A nanobody against a MaoC dehydratase-like protein

The starting design was a nanobody (VHH) that met its target, a MaoC dehydratase-like protein from Actinomycetes, with part of its framework as well as its loops. All structures and outcomes here are in silico predictions from a model, and none was measured.

Target sequence: MNPHRSAALPEAGTALPGREFVVSRSDLIRYAGASRDYNPIHWSDRIARRSGLPGVVAHGMLTMSLAVRTVTEWAGPEATVVDYRASFANPVVVPDDDGVTLSVTATVAEHLGEDRIRFRLSVRLGDSKVLTKSYVVIQLRRAS

Starting nanobody: EVQLVESGGGLVQAGGSLRLSCVASGIDVEDALLAWYRQPPGNERDWVATIFNEWIRYADSVKGRFTVSRDNAKNTLYLQMNSLEPEDTATYYCWDLDRRIWGQGTLVTVSS

Co-folded model of the target and the binder:
Amino acid sequence: MNPHRSAALPEAGTALPGREFVVSRSDLIRYAGASRDYNPIHWSDRIARRSGLPGVVAHGMLTMSLAVRTVTEWAGPEATVVDYRASFANPVVVPDDDGVTLSVTATVAEHLGEDRIRFRLSVRLGDSKVLTKSYVVIQLRRAS
Amino acid sequence: EVQLVESGGGLVQAGGSLRLSCVASGIDVEDALLAWYRQPPGNERDWVATIFNEWIRYADSVKGRFTVSRDNAKNTLYLQMNSLEPEDTATYYCWDLDRRIWGQGTLVTVSS
């Protein structure tokens, strides 16, 4: 069911409902297997620190996949991602404990016509910005 | 294919300055997780600095003397080295942490 059949589309400046995602070391192991990205910066504190990182970090693609869910779950199964750009301001450091919480907000940046909406994505780890200059363009189902 | 090519090494007197370049192809330096390493003669490669978009960190031994920057239009990563000391003598390498690709290196020799 398209959640927007009976309501006007959100205007520029409107934020979608925010989402929180917990990311733990177990999540990184699962993602490494699924993606076949076994780079040791995602599972070895020693190797991550030797590379100048504060510790084990989440895969960039995992963070991007979580961020875009904020929009795609709002848009529903008939919507399509037609463009997605992300840049990282800070790595997502995942301690060897219960994990960290990413806070994701998607804000309507502009309507592009033909049922396309650009969303600006914000991902934060506490007060630290994780994504910068990031957006996703969604193609909604055309009305007619 | 991703390739990293370092240049700008040479002989410099202690206290001097030098700027190294790492020209990338096959990736965009703007979005890449890149680092500078150095290998003193007869020793292991040591971490110097890492850059990830706006996130930059330096080894304690080079803080305040070395600066990492990039020129996205030229797809080039830079290492500005100031107040050079003989202990900075090494072959300097550019490294892509995600793809685990090294450049060929450029030799820096600092004489007393």

Residues are numbered sequentially along each chain, without an antibody numbering scheme. The nanobody's framework faced a target helix bearing Arg50 and Ser51. Binder Tyr37 hydrogen-bonded to both residues, binder Glu44 formed a salt bridge with the arginine, and binder Trp47 lay against target Ser51 and Gly52, bonding to the serine's backbone, as did Thr50 of CDR2.

The binder's Asp31, in CDR1, and Asn53, in CDR2, hydrogen-bonded to a target strand at Ser87 and Phe88, respectively. Also in CDR2, Phe52 and Trp55 rested on the target loop carrying Asn90 and Pro91. From CDR3, Leu97, Asp98 and Arg100 gathered around the target's Asn39. Each design below was made from the best one so far, called the template, and compared with it.

1. With serine in place of Arg100 in CDR3, predicted affinity fell. The arginine had rested against target Asn39, and without it the model could not place the nanobody reliably. Serine is probably too short to cover the same surface. The starting design remained the template.

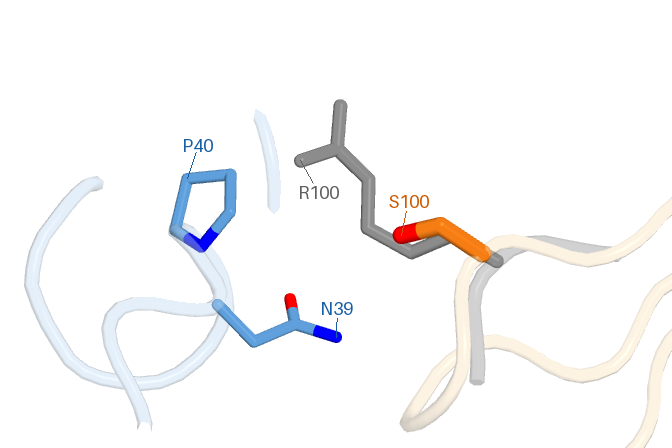
Serine in place of binder Arg100 near target Asn39 and Pro40, with the old side chain gray, the new one orange and target residues blue. Here and below, any dashes link polar atoms that lie close in one sampled model; a bond that most other predictions lack is treated as absent in the text.

2. Alanine in place of Thr50 in CDR2 was expected to reduce affinity. The threonine had hydrogen-bonded to the backbone of target Ser51, which alanine's methyl side chain cannot do. No dependable arrangement of the complex emerged, so the missing hydroxyl is a likely cause rather than a demonstrated one. The mutation was dropped.

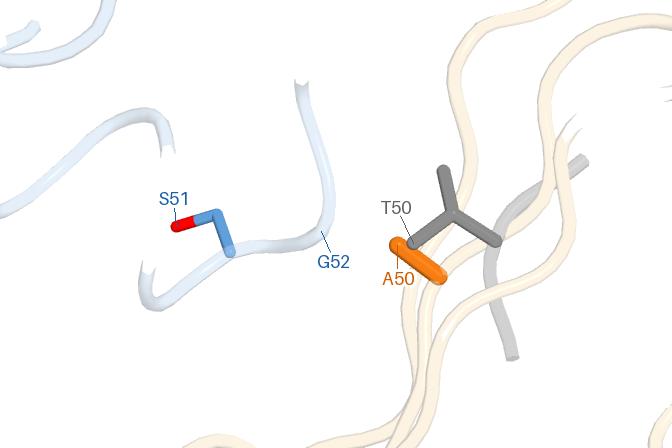
Alanine in place of binder Thr50, with target Ser51 and Gly52.

3. Proline in place of Leu97 in CDR3 lowered predicted affinity, and the template stood. The leucine had packed against target Ser51 and Leu53 while its backbone hydrogen-bonded to target Asn39. Proline has less reach, restricts the backbone and lacks an amide hydrogen, so it could have disturbed either role. The mutant's position on the target was uncertain.

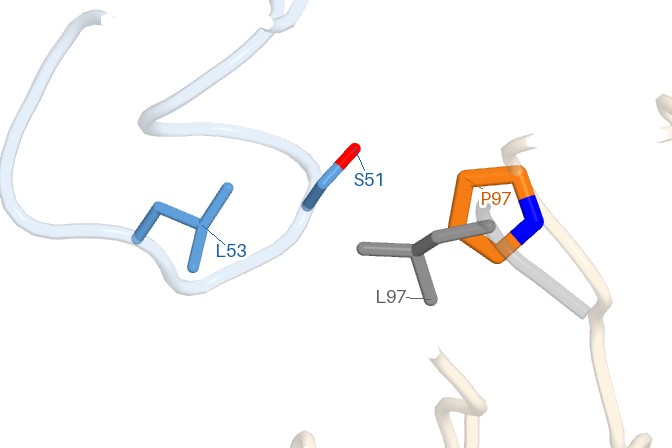
Proline in place of binder Leu97, with target Ser51 and Leu53.

4. Predicted affinity fell with isoleucine in place of Arg100. The arginine's contact with target Asn39 was given up, and the model settled on no clear binding mode. Since neither a small polar residue nor a branched hydrophobic one had served, the position may need arginine's length or its charged tip. Arginine was retained.

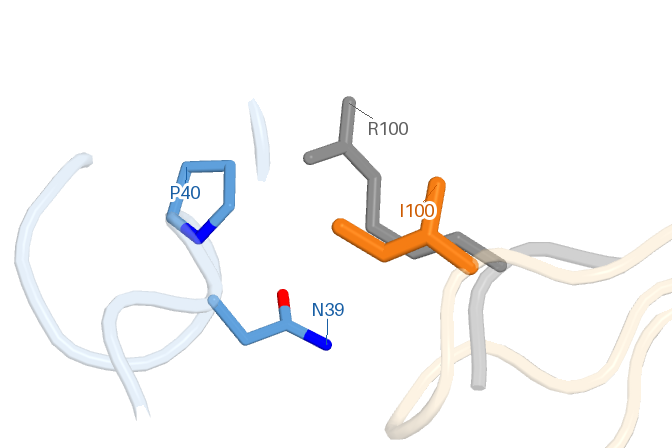
Isoleucine in place of binder Arg100, with target Asn39 and Pro40.

5. A design with leucine in place of Thr50 was expected to have lower affinity and was set aside. Leucine offers no side-chain hydrogen bond to the backbone of target Ser51, and the complex could not be modelled with confidence. Alanine is smaller than threonine and leucine larger, which points to the hydroxyl that both lack.

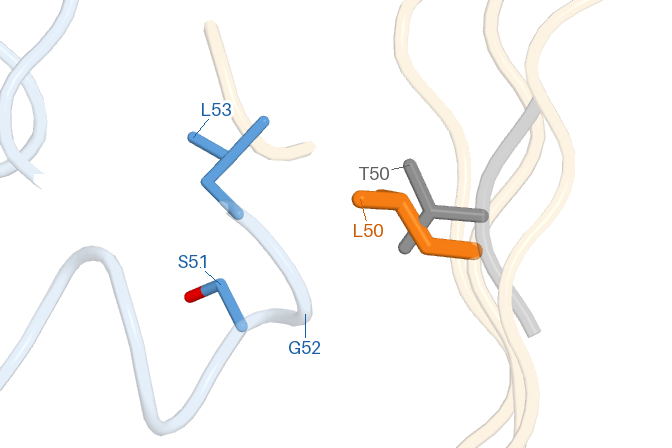
Leucine in place of binder Thr50, with target Ser51, Gly52 and Leu53.

6. Arginine in place of Glu30 in CDR1 left predicted affinity about the same. The glutamate had only grazed target Lys133, and the arginine made no lasting contact with the target. Reversing a charge near a lysine might seem costly, but this side chain apparently contributed little in this template. Glutamate stayed.

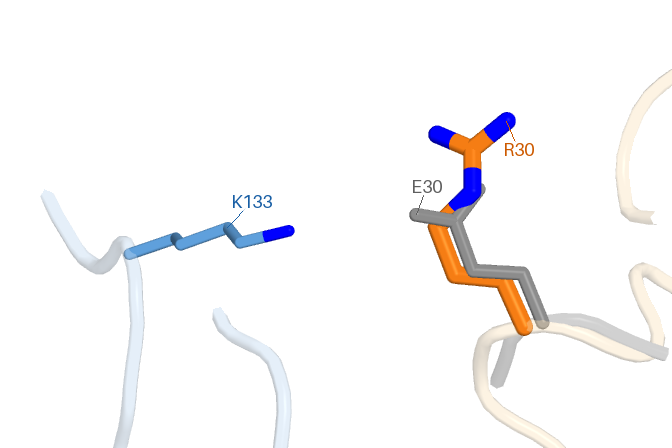
Arginine in place of binder Glu30, with target Lys133.

7. When histidine was put in place of Arg57 in CDR2, predicted affinity fell, and the mutation was discarded. The model lost confidence in how the two proteins met, although the arginine had merely brushed target Gly52. So faint a contact does not explain the result.

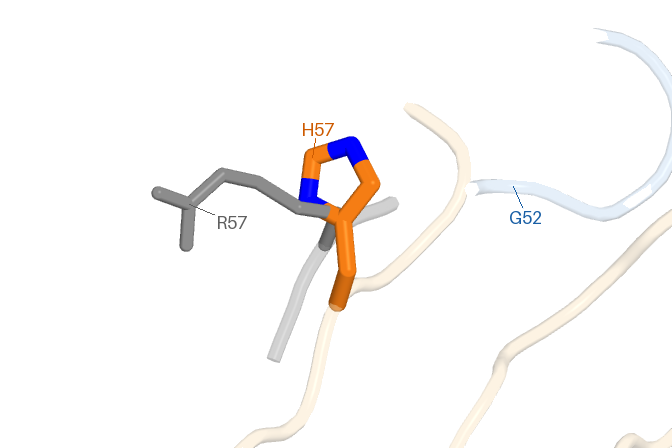
Histidine in place of binder Arg57, with target Gly52.

8. Threonine in place of Leu97 was expected to reduce affinity, leaving the template as it was. The mutant had no well-defined placement. Unlike proline, threonine keeps an ordinary backbone that could in principle still bond to target Asn39. Suspicion therefore fell on its shorter, more polar side chain, a poor substitute for leucine against target Ser51 and Leu53.

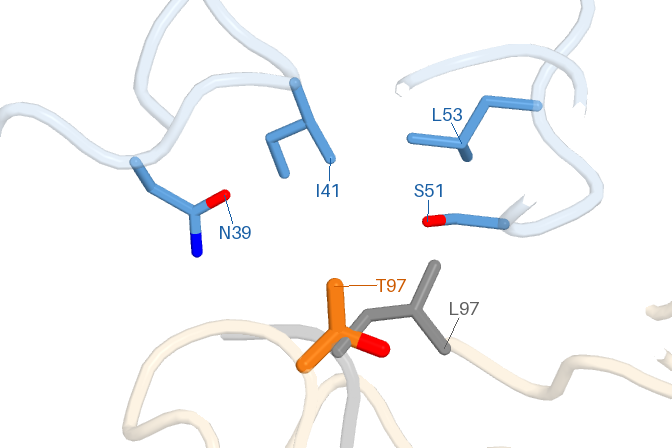
Threonine in place of binder Leu97, with target Asn39, Ile41, Ser51 and Leu53.

9. Alanine in place of Leu97 brought a fall in predicted affinity and was not adopted. It removed most of the side chain that had lain against target Ser51 and Leu53, and the docking became uncertain. Together with proline and threonine, this suggested that nonpolar character is insufficient here without leucine's reach.

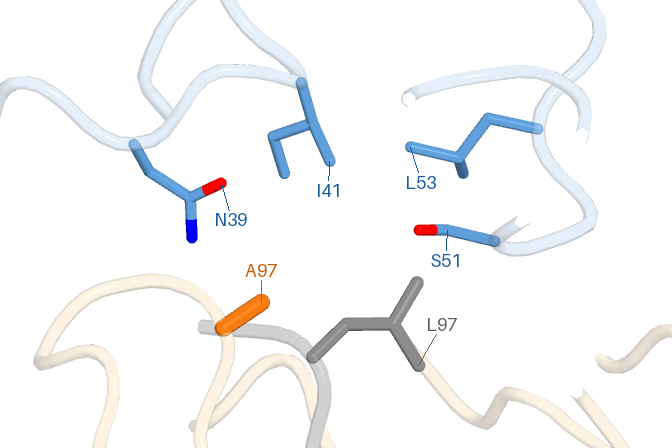
Alanine in place of binder Leu97, with target Asn39, Ile41, Ser51 and Leu53.

10. With phenylalanine in place of Trp55 in CDR2, predicted affinity rose. The tryptophan had packed against target Leu53, Pro54, Asn90 and Pro91. Phenylalanine kept these contacts apart from Asn90, and the backbones of binder Phe55 and Glu54 both gained hydrogen bonds to the backbone of target Ala89. Binder Arg100 also came to rest on target Pro40. The smaller ring may have let CDR2 settle closer to the target's main chain while still covering the nonpolar leucine and prolines. This design became the template.

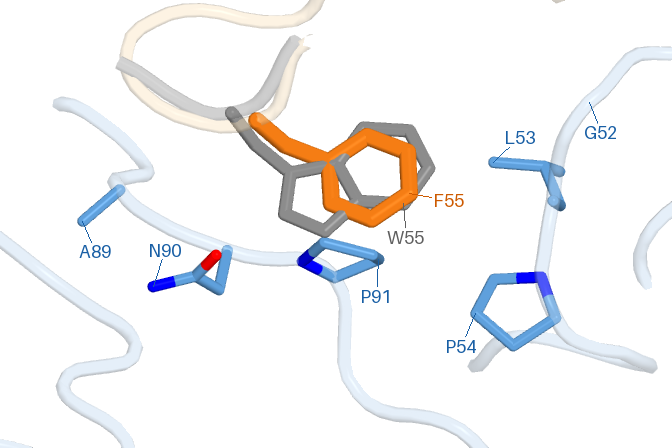
Phenylalanine in place of binder Trp55, with target Gly52, Leu53, Pro54, Ala89, Asn90 and Pro91.

11. Predicted affinity was essentially unchanged by histidine in place of Asp98 in CDR3. Both residues hydrogen-bonded to target Asn39 through their own backbone, which probably explains why the side chain could change in shape and charge to so little effect. The template kept its aspartate.

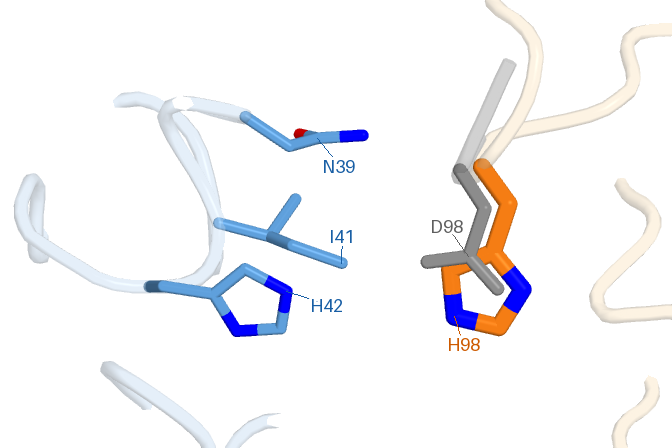
Histidine in place of binder Asp98, with target Asn39, Ile41 and His42.

12. Tryptophan in place of Leu97 was expected to reduce affinity sharply, and it was rejected. In this template the leucine packed against target Ser51 and bonded through its backbone to target Asn39, whereas the mutant could not be docked convincingly. The bulky indole may not fit the available space. With smaller residues also disfavored, the site appeared to select for leucine's size and shape.

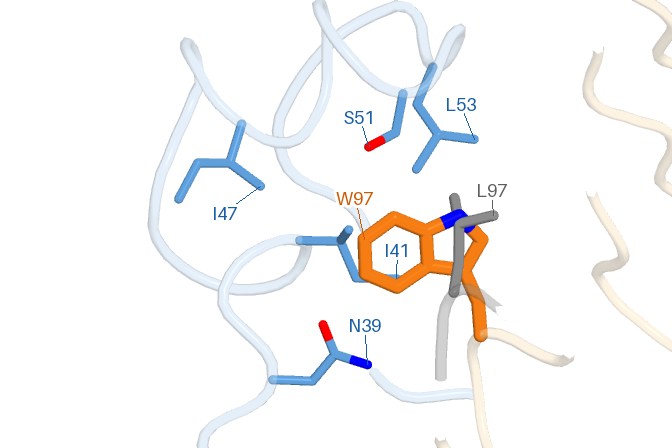
Tryptophan in place of binder Leu97, with target Asn39, Ile41, Ile47, Ser51 and Leu53.

13. Asparagine in place of Asp31 in CDR1 was expected to enhance affinity. The aspartate had bonded to target Ser87 in the starting design but held no stable contact in the current template. Asparagine hydrogen-bonded to that serine and packed against it. Elsewhere, binder Glu30 gained a salt bridge with target Lys133, and binder Leu97 regained contact with target Leu53. A neutral amide can both donate and accept hydrogen bonds and costs less to bury than a carboxylate, which may suit this strand. The new template carried both Asn31 and Phe55.

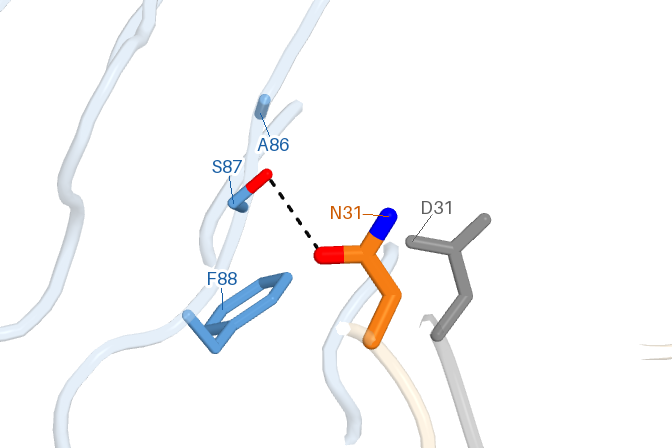
Asparagine in place of binder Asp31, with target Ala86, Ser87 and Phe88.

14. Predicted affinity fell steeply with valine in place of Arg57, so the arginine was kept. Its contact with target Gly52 had been marginal, yet the mutant, like the histidine variant, had no trustworthy orientation on the target. The contacts again gave no explanation. The arginine might support the shape of CDR2 or contribute through its charge.

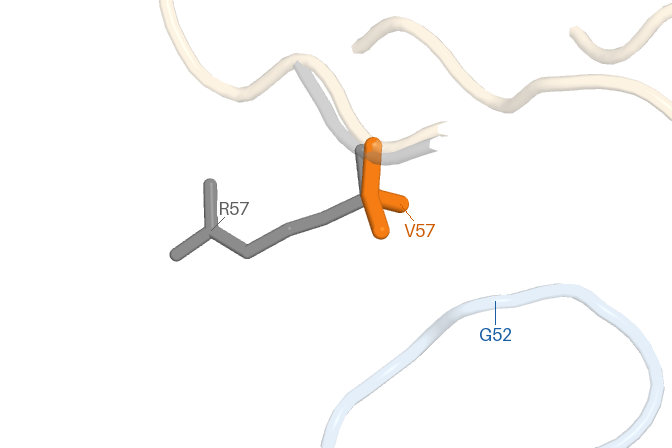
Valine in place of binder Arg57, with target Gly52.

15. Leucine in place of Thr50, now in the template carrying Asn31 and Phe55, lowered predicted affinity and was not carried forward. This time the contacts could be read. Leucine packed against target Gly52 and Leu53, but the hydrogen bond to the backbone of target Ser51 was gone, and binder Phe55 lost its contact with target Leu53. The new packing apparently did not repay the lost bond and may have displaced a useful neighbor.

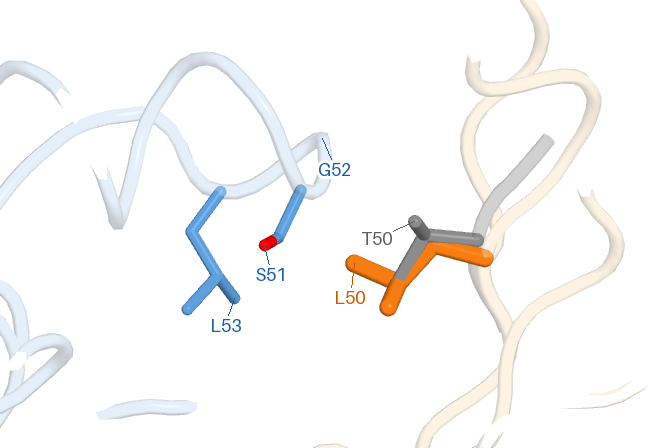
Leucine in place of binder Thr50, with target Ser51, Gly52 and Leu53.

16. Predicted affinity rose sharply with leucine in place of Phe52 in CDR2. Both side chains packed against target Phe88, Asn90 and Pro91, so the contacts alone do not account for the gain. A smaller, more flexible hydrophobic group may fit the junction of strand and loop better than a flat ring. Leu52 joined Asn31 and Phe55 in the template.

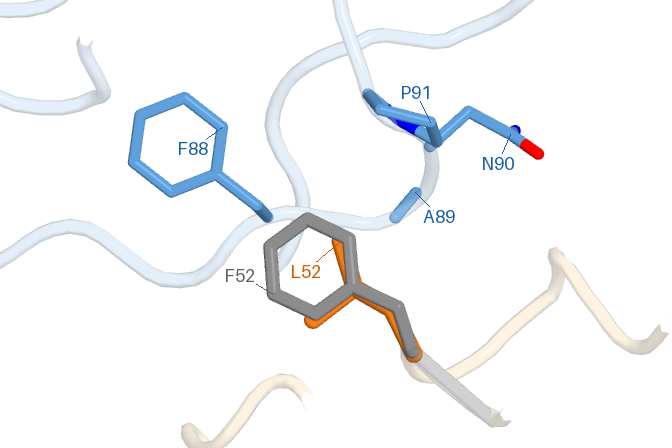
Leucine in place of binder Phe52, with target Phe88, Ala89, Asn90 and Pro91.

17. Leucine in place of Glu54 in CDR2 made little difference to predicted affinity. It preserved the packing and backbone hydrogen bond with target Ala89 but gave up the salt bridge to target Lys129. Meanwhile, binder Asn31 exchanged its bond to target Ser87 for bonds to the backbone of target Ala86 and Phe88. Either the salt bridge was worth little or this rearrangement offset its loss. The template was not changed.

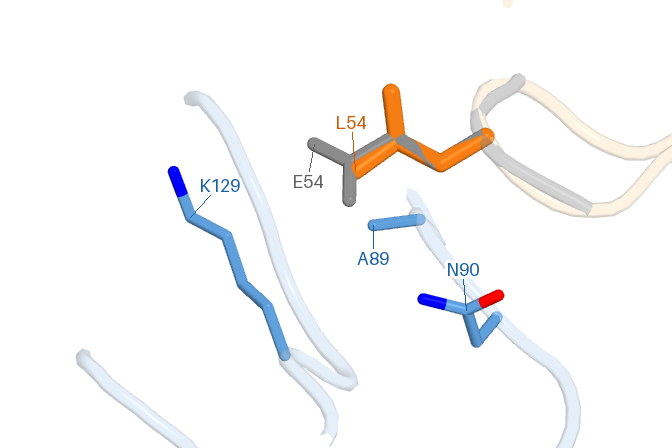
Leucine in place of binder Glu54, with target Ala89, Asn90 and Lys129.

The best design overall was design 16, with asparagine in place of Asp31, leucine in place of Phe52 and phenylalanine in place of Trp55. Its interface was modelled with confidence, and its predicted affinity was far higher than that of the starting design.

Final nanobody: EVQLVESGGGLVQAGGSLRLSCVASGIDVENALLAWYRQPPGNERDWVATILNEFIRYADSVKGRFTVSRDNAKNTLYLQMNSLEPEDTATYYCWDLDRRIWGQGTLVTVSS

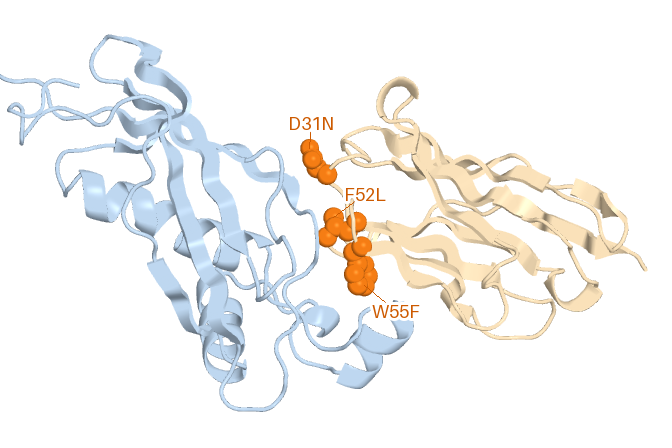
The final complex, with the target pale blue, the binder pale orange and the side chains that differ from the start shown as orange spheres.

For this target, the predictions favored moderately sized hydrophobic side chains in CDR2: leucine at binder position 52 against target Phe88, Asn90 and Pro91, and phenylalanine at position 55 against target Leu53, Pro54 and Pro91. Around these they favored hydrogen bonding, from a neutral asparagine at binder position 31 to target Ser87, and from the backbone of binder positions 54 and 55 to target Ala89. Near the helix, they favored threonine at binder position 50, bonded to the backbone of target Ser51, and leucine at position 97, packed against target Ser51 and Leu53. Arginine was preferred at binder position 100, beside target Asn39, and for less evident reasons at position 57.

Binder Tyr37, Trp47 and Asn53 also carried the modelled interface but were never varied, while positions 30, 54 and 98 each tolerated the one substitution tried. The predictions argued against larger aromatic residues at binder positions 52 and 55, a negative charge at 31, loss of the hydroxyl at 50, shortening the arginines at 57 and 100, and either shrinking or enlarging the leucine at 97.